# Shaping a minibinder for a ferredoxin

The target is a ferredoxin from Ktedonobacteraceae, or possibly one domain of it.

Target sequence: MAESSSPLTGQVQDTIRDCLRCHTACMESAVIAKQKQAAHGNVMLDCSELALVTAHMLLRDSPLAGYACQACSSACAHCADVASRIGDTDCANACRACENACTQLVKMVPF

The site is mostly helical. It runs from target Gln13 and Arg17, past His23 and Met27, to Lys34, and takes in a second stretch from Leu45 to Arg60. The binder has 63 residues and meets the site with two helices and the loop between them.

Starting binder: DERVVLALLAAYIEFVRQLAEEIDERRDEGDGGFSPEERRQILKDNSEMSRAVMAAFRDWLRN

Predicted starting complex, target first:
Amino acid sequence: MAESSSPLTGQVQDTIRDCLRCHTACMESAVIAKQKQAAHGNVMLDCSELALVTAHMLLRDSPLAGYACQACSSACAHCADVASRIGDTDCANACRACENACTQLVKMVPF
Amino acid sequence: DERVVLALLAAYIEFVRQLAEEIDERRDEGDGGFSPEERRQILKDNSEMSRAVMAAFRDWLRN
């Protein structure tokens, strides 16, 4: 019998969700950057890849997921600022949500 | 072809977006979300699709 949801289990699932949302939002931002020849495409690609790796580590219950969450939180904070400056509100919101989710998970599970 | 790459990216993005929505919906149902077996299947499907897509994406962005 599966145990009841705990705050940690809920946070893990929220973090996976938010990493996947950040992943796709950053991909869309990078597509637009490429089409407009804007400079932010590579940083959005990097954020999208880090978010995806983090989501995958969490899905696999990797003992290394905490390191990924720390890196992903910092990258998402940077990309949220970039997205805000260029007016990509959807990407900024997704990056901010991912940053916050990763930060909360790290606080709950010292890695 | 850029049209093909963009169509592939759009399909992948929609697939991942729907996955995030399913996780969100399951989170609210009170049963604790996905079982370990379900998470493994999600990981397998997403990893296989993302590997090819991200390789094409990186290549397209560079050119």
């Amino acid at each position: 019998m599966a145990e009841s949801s705990s705050p940690l289990t809920g946070q893990v699932q929220d973090t996976i969700r938010d990493c996947l949302r950040c992943h796709t939002a950053c991909m869309e931002s990078a597509v637009i950057a490429k089409q407009k020849q804007a400079a932010h495409g590579n940083v959005m690609l990097d954020c999208s890849e880090l978010a995806l790796v983090t989501a995958h580590m969490l899905l696999r219950d990797s003992p290394l997921a905490g390191y990924a969450c720390q890196a992903c939180s910092s990258a998402c904070a940077h990309c949220a600022d970039v997205a805000s400056r260029i007016g990509d509100t959807d990407c900024a919101n997704a990056c901010r949500a991912c940053e916050n989710a990763c930060t909360q998970l790290v606080k709950m599970v010292p890695f | 072809d850029e049209r093909v790459v963009l169509a592939l990216l759009a399909a992948y993005i929609e697939f991942v977006r729907q996955l995030a929505e399913e996780i969100d919906e399951r989170r609210d149902e009170g049963d604790g979300g996905f079982s370990p077996e379900e998470r493994r299947q999600i990981l397998k499907d997403n990893s296989e699709m993302s590997r090819a897509v991200m390789a094409a994406f990186r290549d397209w962005l560079r050119n």

All structures and binding outcomes here are computed estimates, and none has been measured. Each step makes several replacements in the working design, the best binder so far, so an outcome belongs to the whole set. Replacements are always in the binder, and the residues they contact belong to the target.

## The helix ends and their neighbours

Step 1. What does Leu9Gln + Glu21Asn + Leu61Asp do to binding? Binder Leu9 grazes target Met27 and Val31, Glu21 pairs with Arg21, and Leu61 rests against Ala30, Lys34 and Leu45.

Prediction: it impairs binding, and the starting design stays. Gln9 hydrogen-bonds to the target's Met27 backbone, but Asn21 has no lasting partner and Asp61 keeps only Lys34, now through a salt bridge. The new polar bonds probably cannot repay the lost packing and charge pairing.

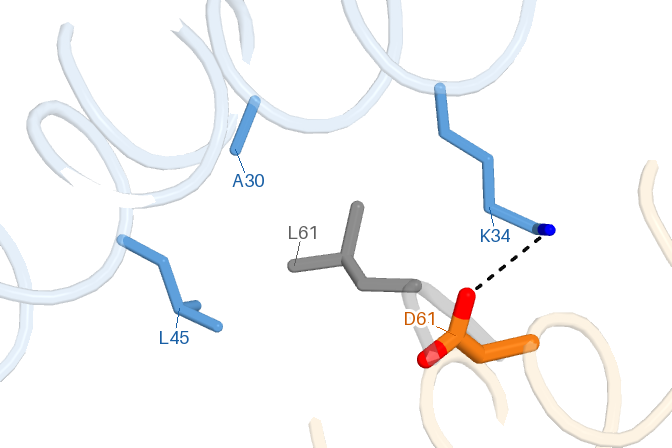
Leu61Asp beside target Ala30, Lys34 and Leu45, with the old side chain gray, the new one orange and target residues blue. Each close-up shows one of several predicted models, with close polar atoms joined by dashes; the description keeps to bonds found in a majority of the models.

Step 2. Does Arg39Leu + Phe57Leu + Trp60Tyr favour or disfavour binding? Binder Arg39 meets target Leu59 and Asp61, Phe57 covers Met27, Val31 and Leu45, and Trp60 lies against Val31 and Lys34.

Prediction: it does neither, so nothing is kept. Leu39 trades the Asp61 salt bridge for contact with Gln13, Leu57 still spans Met27 and Leu45, and Tyr60 keeps the packing but loses a backbone bond to Lys34. Similar nonpolar coverage may explain the tie.

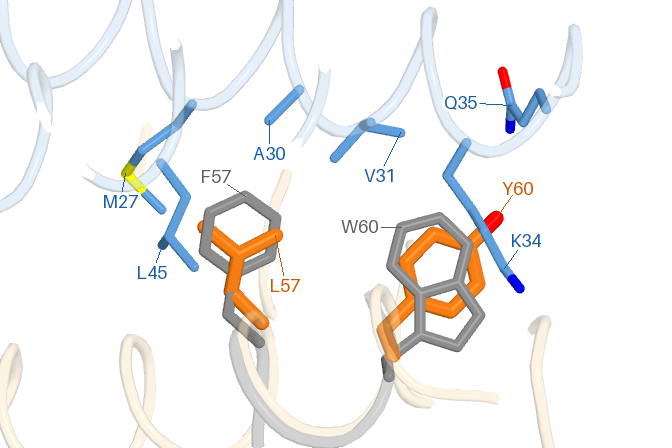
Phe57Leu and Trp60Tyr near target Met27, Val31, Lys34 and Leu45.

Step 3. Would swapping in Ala20Glu + Met54Tyr + Trp60Gln improve our hit? Binder Ala20 skims target Arg17, Leu20 and Arg21, Met54 contacts His23, Met27 and Glu49, and Trp60 covers Val31 and Lys34.

Prediction: no, a setback. Glu20 reaches both arginines without forming a salt bridge, and Tyr54 adds a hydrogen bond to Ser48, but Gln60 only brushes Gln35. Uncovering Val31 and Lys34 is a plausible cost.

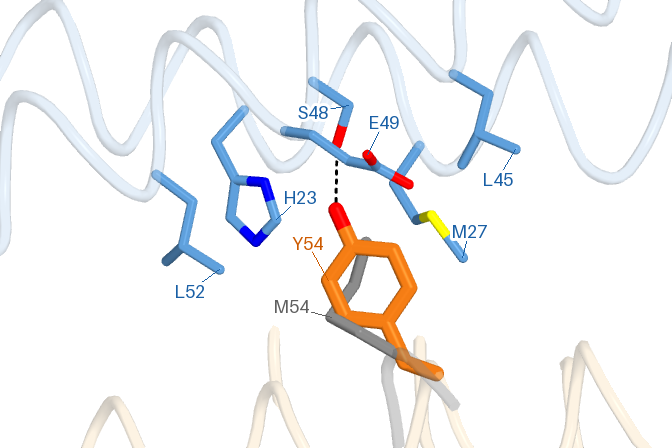
Met54Tyr among target His23, Met27, Ser48 and Glu49.

## The middle of the site

Step 4. How does Arg17Tyr + Arg39Gln + Phe57Val affect recognition? Binder Arg17 pairs with target Glu28, Arg39 meets Leu59 and Asp61, and Phe57 covers Met27, Val31 and Leu45.

Prediction: recognition suffers badly. Tyr17 finds no stable partner, Gln39 keeps only Leu59, and Val57 only Met27. Tyrosine cannot replace a positive charge, and valine seems too short to reach Leu45.

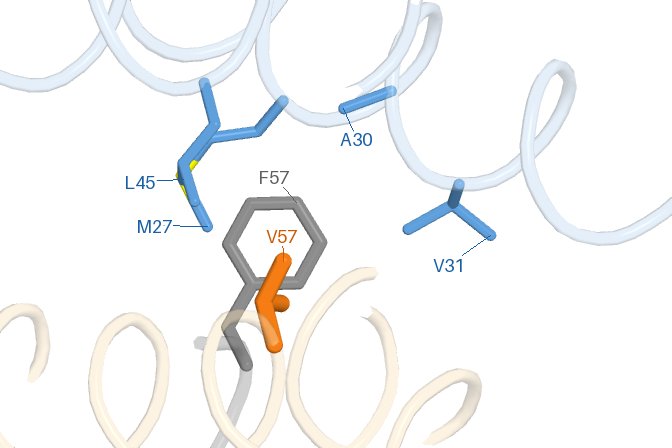
Phe57Val with target Met27, Ala30, Val31 and Leu45.

Step 5. Should we prioritize Phe34Ser + Asn46Tyr + Met54Thr? Binder Phe34 bonds through its backbone to target Gln13, Asn46 hydrogen-bonds to His56, and Met54 contacts His23, Met27 and Glu49.

Prediction: no, binding falls steeply. Ser34 still bonds to Gln13, while Tyr46 spreads over Leu20, Leu52 and His56 without the hydrogen bond. Thr54 touches only Leu52, so leaving His23 and Met27 may contribute.

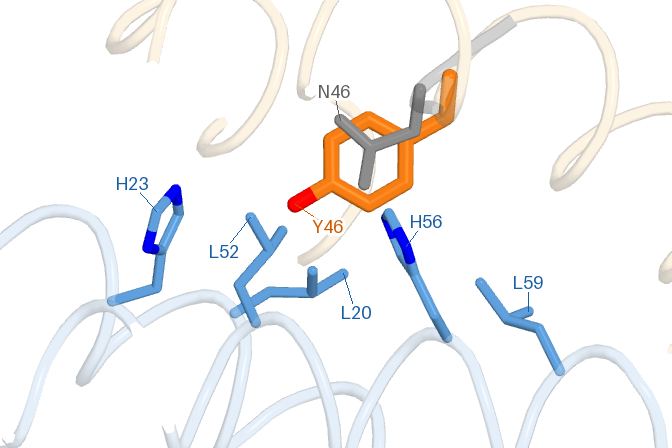
Asn46Tyr near target Leu20, Leu52 and His56.

Step 6. What is the impact of Leu9Ile + Arg39Leu + Asn46Glu on the bound state? Binder Leu9 grazes target Met27 and Val31, Arg39 meets Leu59 and Asp61, and Asn46 bonds to His56.

Prediction: the bound state is stabilised, and this becomes the working design. Ile9 remains peripheral, Leu39 lies between Gln13 and Leu59, and Glu46 keeps the His56 bond. A carboxylate may be a better partner for histidine, though no replacement can be credited alone.

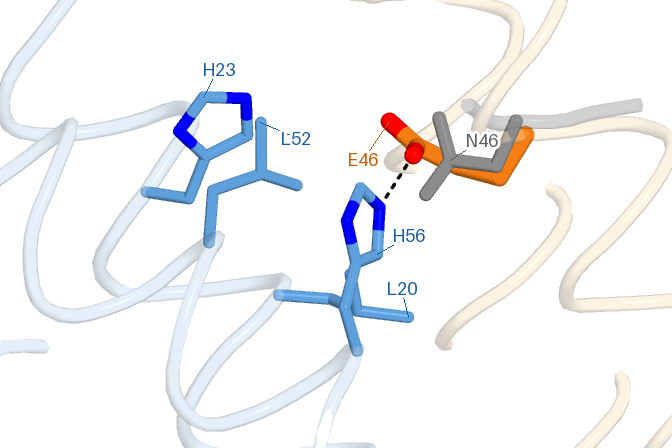
Asn46Glu facing target His56, with Leu20, His23 and Leu52 nearby.

Step 7. What happens to binding with Arg17Lys + Glu46Gln + Trp60Tyr? Binder Arg17 touches target Thr24 and pairs with Glu28, Glu46 bonds to His56, and Trp60 contacts Val31, Lys34 and Gln35.

Prediction: binding is essentially unchanged, and the working design stays. Lys17 preserves the salt bridge, Gln46 touches His56 without bonding, and Tyr60 keeps only Lys34. Conservative replacements seem tolerated, and the His56 hydrogen bond appears dispensable in this combination.

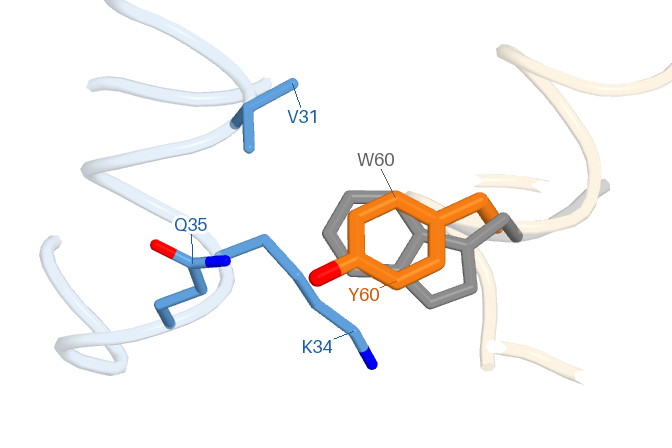
Trp60Tyr beside target Val31, Lys34 and Gln35.

## Around target Met27 and Leu45

Step 8. Is binding favoured by Gly33His + Glu46Val + Phe57Gln? Binder Gly33 sits loosely by target Gln13, Glu46 bonds to His56, and Phe57 now spans Met27 and Leu45.

Prediction: it is strongly disfavoured. His33 reaches Ser5 and Thr9, Val46 merely touches His56, and Gln57 bonds to the Met27 backbone while contacting Leu45. An amide probably suits this greasy patch poorly, and the loop may miss glycine's flexibility.

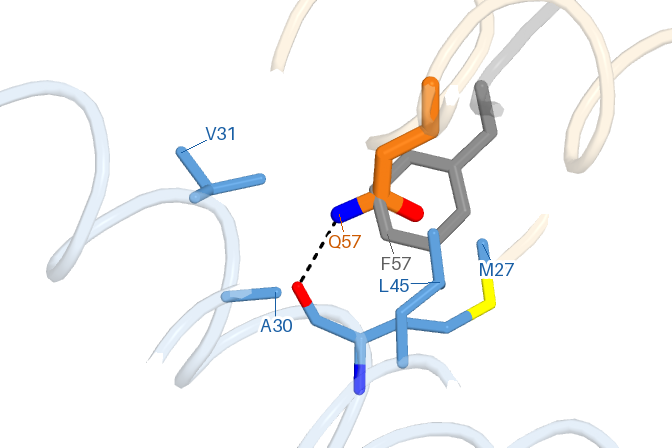
Phe57Gln near target Met27 and Leu45.

Step 9. Would Ile13Leu + Leu39Phe + Arg58His give us a better hit? Binder Ile13 contacts target Thr24, Met27 and Glu28, Leu39 meets Gln13 and Leu59, and Arg58 lies along Leu45 and pairs with Glu49.

Prediction: no, it is a setback. Leu13 keeps the same neighbours and Phe39 adds Ile16, but His58 offers Glu49 only a hydrogen bond and leaves Leu45. The missing salt bridge may matter, as may backbone bonds lost at binder positions 34 and 60.

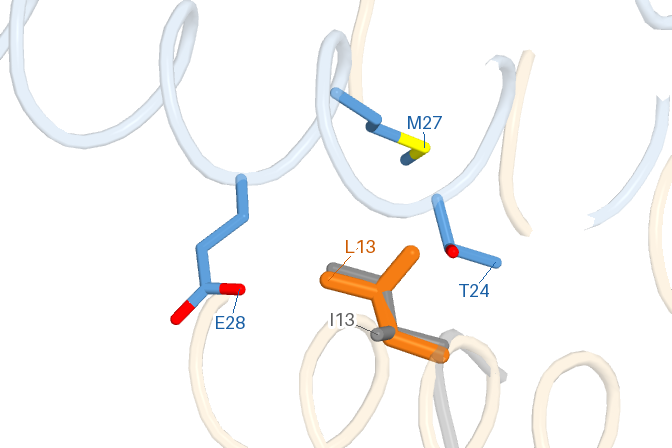
Ile13Leu against target Thr24, Met27 and Glu28.

Step 10. How well is the target recognised after Ala20Gln + Ser50Trp + Phe57Arg? Binder Ala20 skims target Arg17, Leu20 and Arg21, Ser50 skims Leu52 and His56, and Phe57 spans Met27 and Leu45.

Prediction: recognition suffers greatly. Gln20 bonds to the Leu20 backbone, Trp50 reaches His23, Met27 and Leu52, and Arg57 leaves Met27 and pairs with Glu49. Binder Met54 loses His23, so the added bulk may crowd an existing fit.

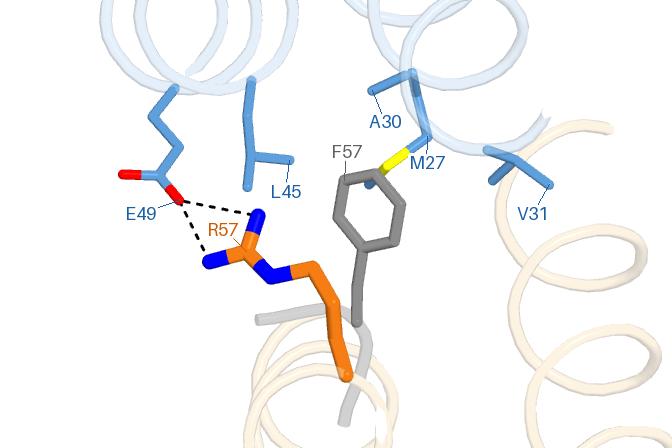
Phe57Arg with target Met27, Leu45 and Glu49.

Step 11. Does Phe34Ala + Leu39Glu + Leu61Ala deserve priority? Binder Phe34 bonds to target Gln13, Leu39 meets Gln13 and Leu59, and Leu61 rests against Ala30, Lys34 and Leu45.

Prediction: no, binding drops sharply. Ala34 and Glu39 have no lasting contacts, and Ala61 hardly reaches Lys34. Removing large nonpolar side chains probably loosens both ends of the interface.

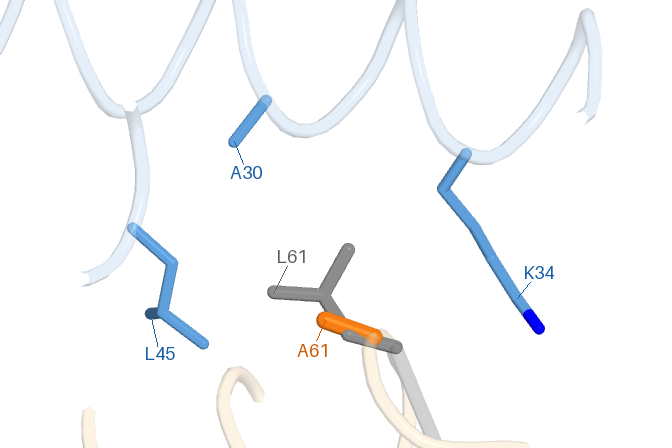
Leu61Ala beside target Ala30, Lys34 and Leu45.

## Along the binder's helices

Step 12. How does the bound state respond to Leu19Val + Asp24Trp + Phe57Ile? Binder Leu19 touches target Leu20, Asp24 pairs with Arg17 and Arg21, and Phe57 spans Met27 and Leu45.

Prediction: it is greatly destabilised. Val19 nearly loses Leu20, Trp24 leans on Arg17 but forfeits the salt bridges, and Ile57 misses Leu45. The target's arginines likely need an acidic partner.

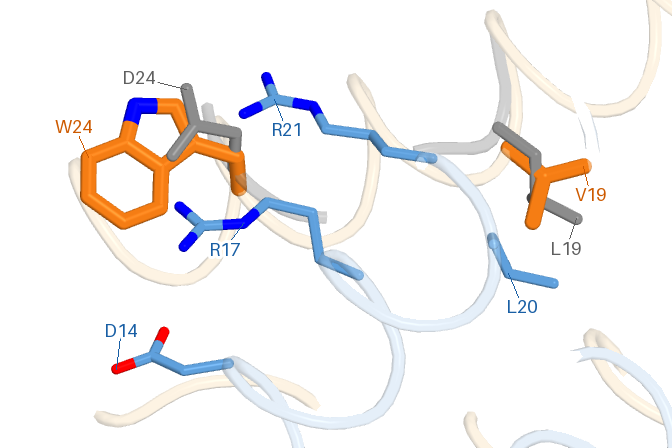
Asp24Trp and Leu19Val near target Arg17, Leu20 and Arg21.

Step 13. What does Leu6Pro + Tyr12Arg + Ile13Pro do to binding? Binder Leu6 brushes target Val31 and Gln35, Tyr12 bonds to His23 and touches Met27, and Ile13 contacts Thr24, Met27 and Glu28.

Prediction: it severely impairs binding. Arg12 reproduces the tyrosine's contacts, while Pro6 has no stable partner and Pro13 loses Met27. Proline cannot donate a backbone hydrogen bond, so the first helix is probably strained.

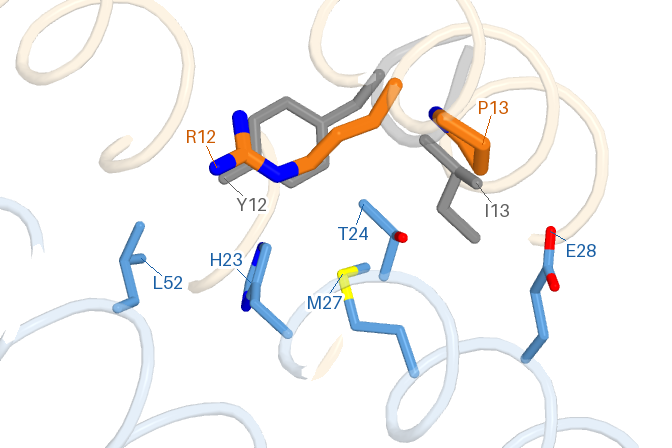
Tyr12Arg and Ile13Pro facing target His23, Thr24, Met27 and Glu28.

Step 14. Does Leu39Met + Glu46Pro + Leu61Ala favour binding or disfavour it? Binder Leu39 meets target Gln13 and Leu59, Glu46 bonds to His56, and Leu61 rests against Ala30, Lys34 and Leu45.

Prediction: it heavily disfavours binding. Met39 exchanges Leu59 for Ile16, Pro46 lets go of His56, and Ala61 hardly reaches Lys34. Binder Ile42 and Leu43 also lose contacts, suggesting that proline distorts the second helix.

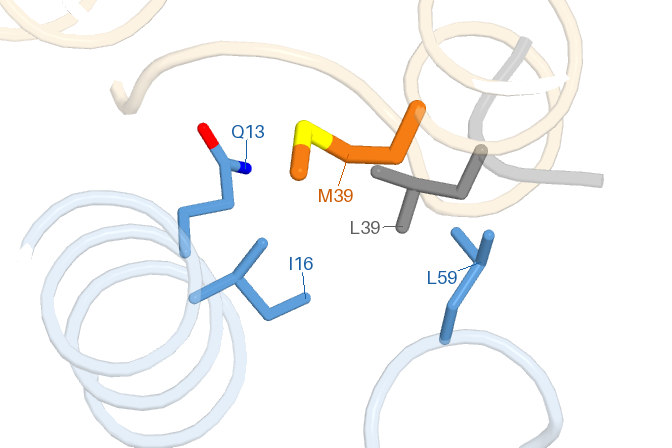
Leu39Met among target Gln13, Ile16 and Leu59.

Step 15. Would moving to Leu43Ala + Phe57Arg + Arg58Lys improve our hit? Binder Leu43 contacts target His56, Leu59 and Arg60, Phe57 spans Met27 and Leu45, and Arg58 meets Leu45 and Glu49.

Prediction: no, we lose ground. Ala43 keeps only Leu59, Arg57 only Met27, and Lys58 has no settled partner. Binder Met54 also slips off His23 and Met27, so thinner packing may unseat this helix.

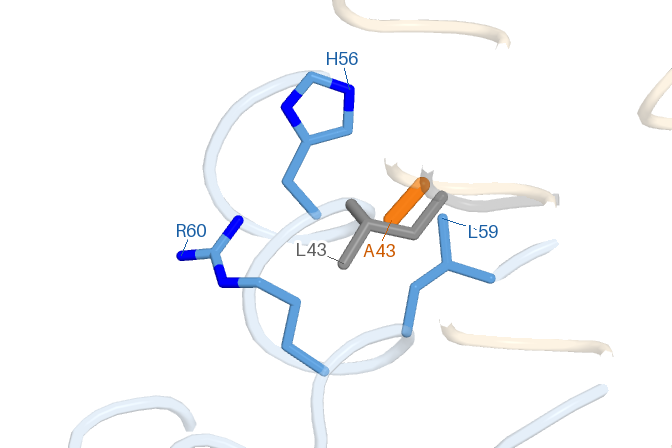
Leu43Ala beside target His56, Leu59 and Arg60.

## Around target Gln13

Step 16. What is the effect of Ala20Trp + Arg27Leu + Trp60Met on recognition? Binder Ala20 skims target Arg17, Leu20 and Arg21, Arg27 bonds to the Gly10 backbone and pairs with Asp14, and Trp60 contacts Val31, Lys34 and Gln35.

Prediction: recognition is much poorer. Trp20 presses against Leu20 and Arg21, Leu27 touches only Gln13, and Met60 keeps only Lys34. Leucine can supply neither of arginine's polar links, a likely part of the loss.

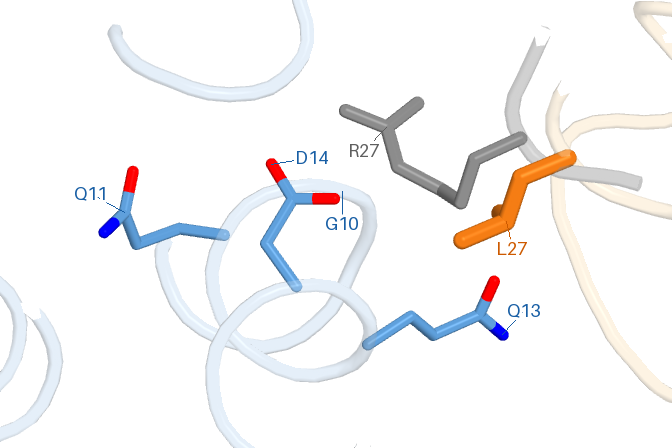
Arg27Leu near target Gly10, Gln13 and Asp14.

Step 17. Should Gly32Asp + Phe34Leu + Arg58Lys be prioritized? Binder Gly32 grazes target Thr9 and Gln13, Phe34 bonds through its backbone to Gln13, and Arg58 meets Leu45 and pairs with Glu49.

Prediction: yes, binding rises, and this becomes the working design. Asp32 adds a backbone hydrogen bond to Gln13, Leu34 keeps the existing one, and Lys58 this time retains the arginine's contacts. A better-anchored loop may explain the gain.

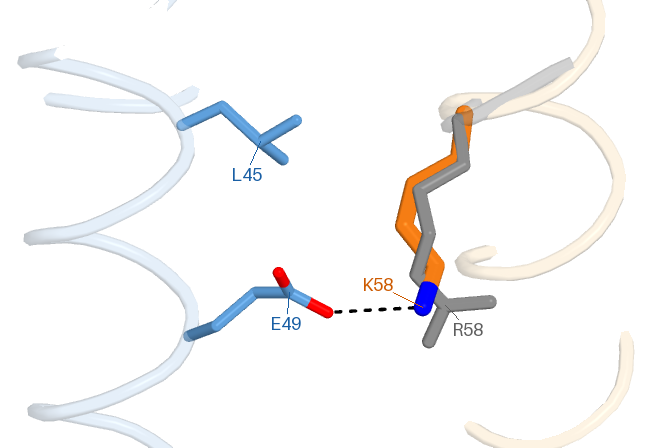
Arg58Lys beside target Leu45 and Glu49.

Step 18. How would we characterise the bound state with Tyr12Phe + Arg17Gln + Leu39Phe? Binder Tyr12 bonds to target His23 and touches Met27, Arg17 pairs with Glu28, and Leu39 meets Gln13 and Leu59.

Prediction: it is strongly destabilised. Phe12 loses His23, Gln17 touches only Thr24, and Phe39 extends to Leu8 and Ile16. The extra packing apparently cannot offset the lost polar links.

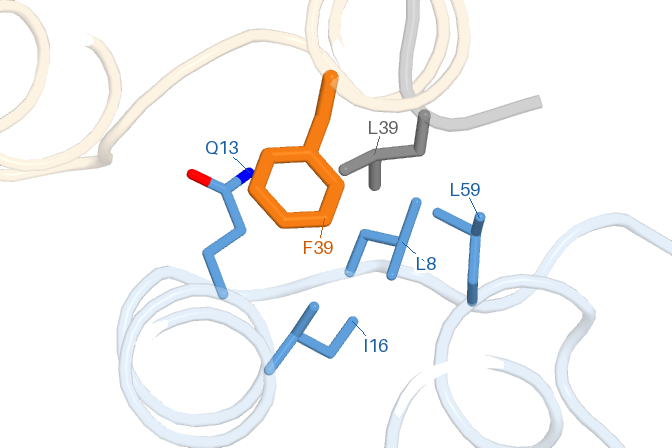
Leu39Phe with target Leu8, Gln13, Ile16 and Leu59.

## What the target wants

The best design comes from step 17 and carries Leu9Ile + Gly32Asp + Phe34Leu + Arg39Leu + Asn46Glu + Arg58Lys. It is predicted to bind far better than the starting design, with a confidently modelled interface.

Final binder: DERVVLALIAAYIEFVRQLAEEIDERRDEGDDGLSPEELRQILKDESEMSRAVMAAFKDWLRN

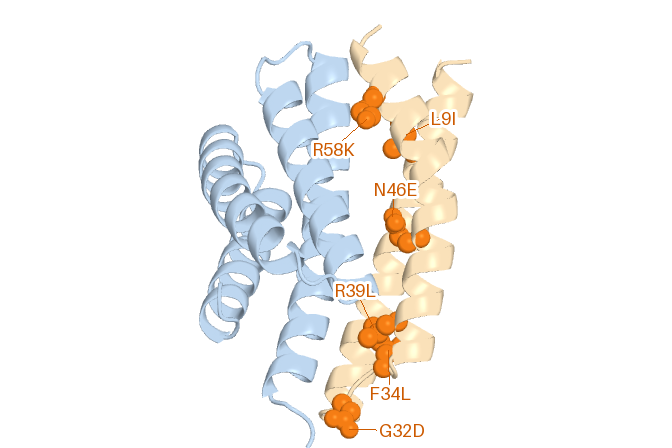
The final complex, with the target pale blue, the binder pale orange and side chains that differ from the start as orange spheres.

Because replacements come in sets, each preference is an inference. The predictions favour nonpolar coverage of target Met27, Leu45 and the Lys34 region: binder Ile13, Met54, phenylalanine or perhaps leucine at 57, an aromatic residue at 60, and Leu61. Near target Leu59 they favour binder Leu39 and Leu43.

They also favour matched charges: binder Arg27 for target Asp14, Glu21 and Asp24 for the target's Arg17 and Arg21, and positive side chains at 17 and 58 for target Glu28 and Glu49. Binder Tyr12 and Glu46 supply hydrogen bonds to target His23 and His56, and the loop backbone at 32 and 34 holds target Gln13.

The predictions discourage proline within the helices, polar or beta-branched residues at binder 57, small side chains at 34 and 61, and added bulk at 20. New contacts often accompany weaker predicted binding when existing packing or salt bridges are given up.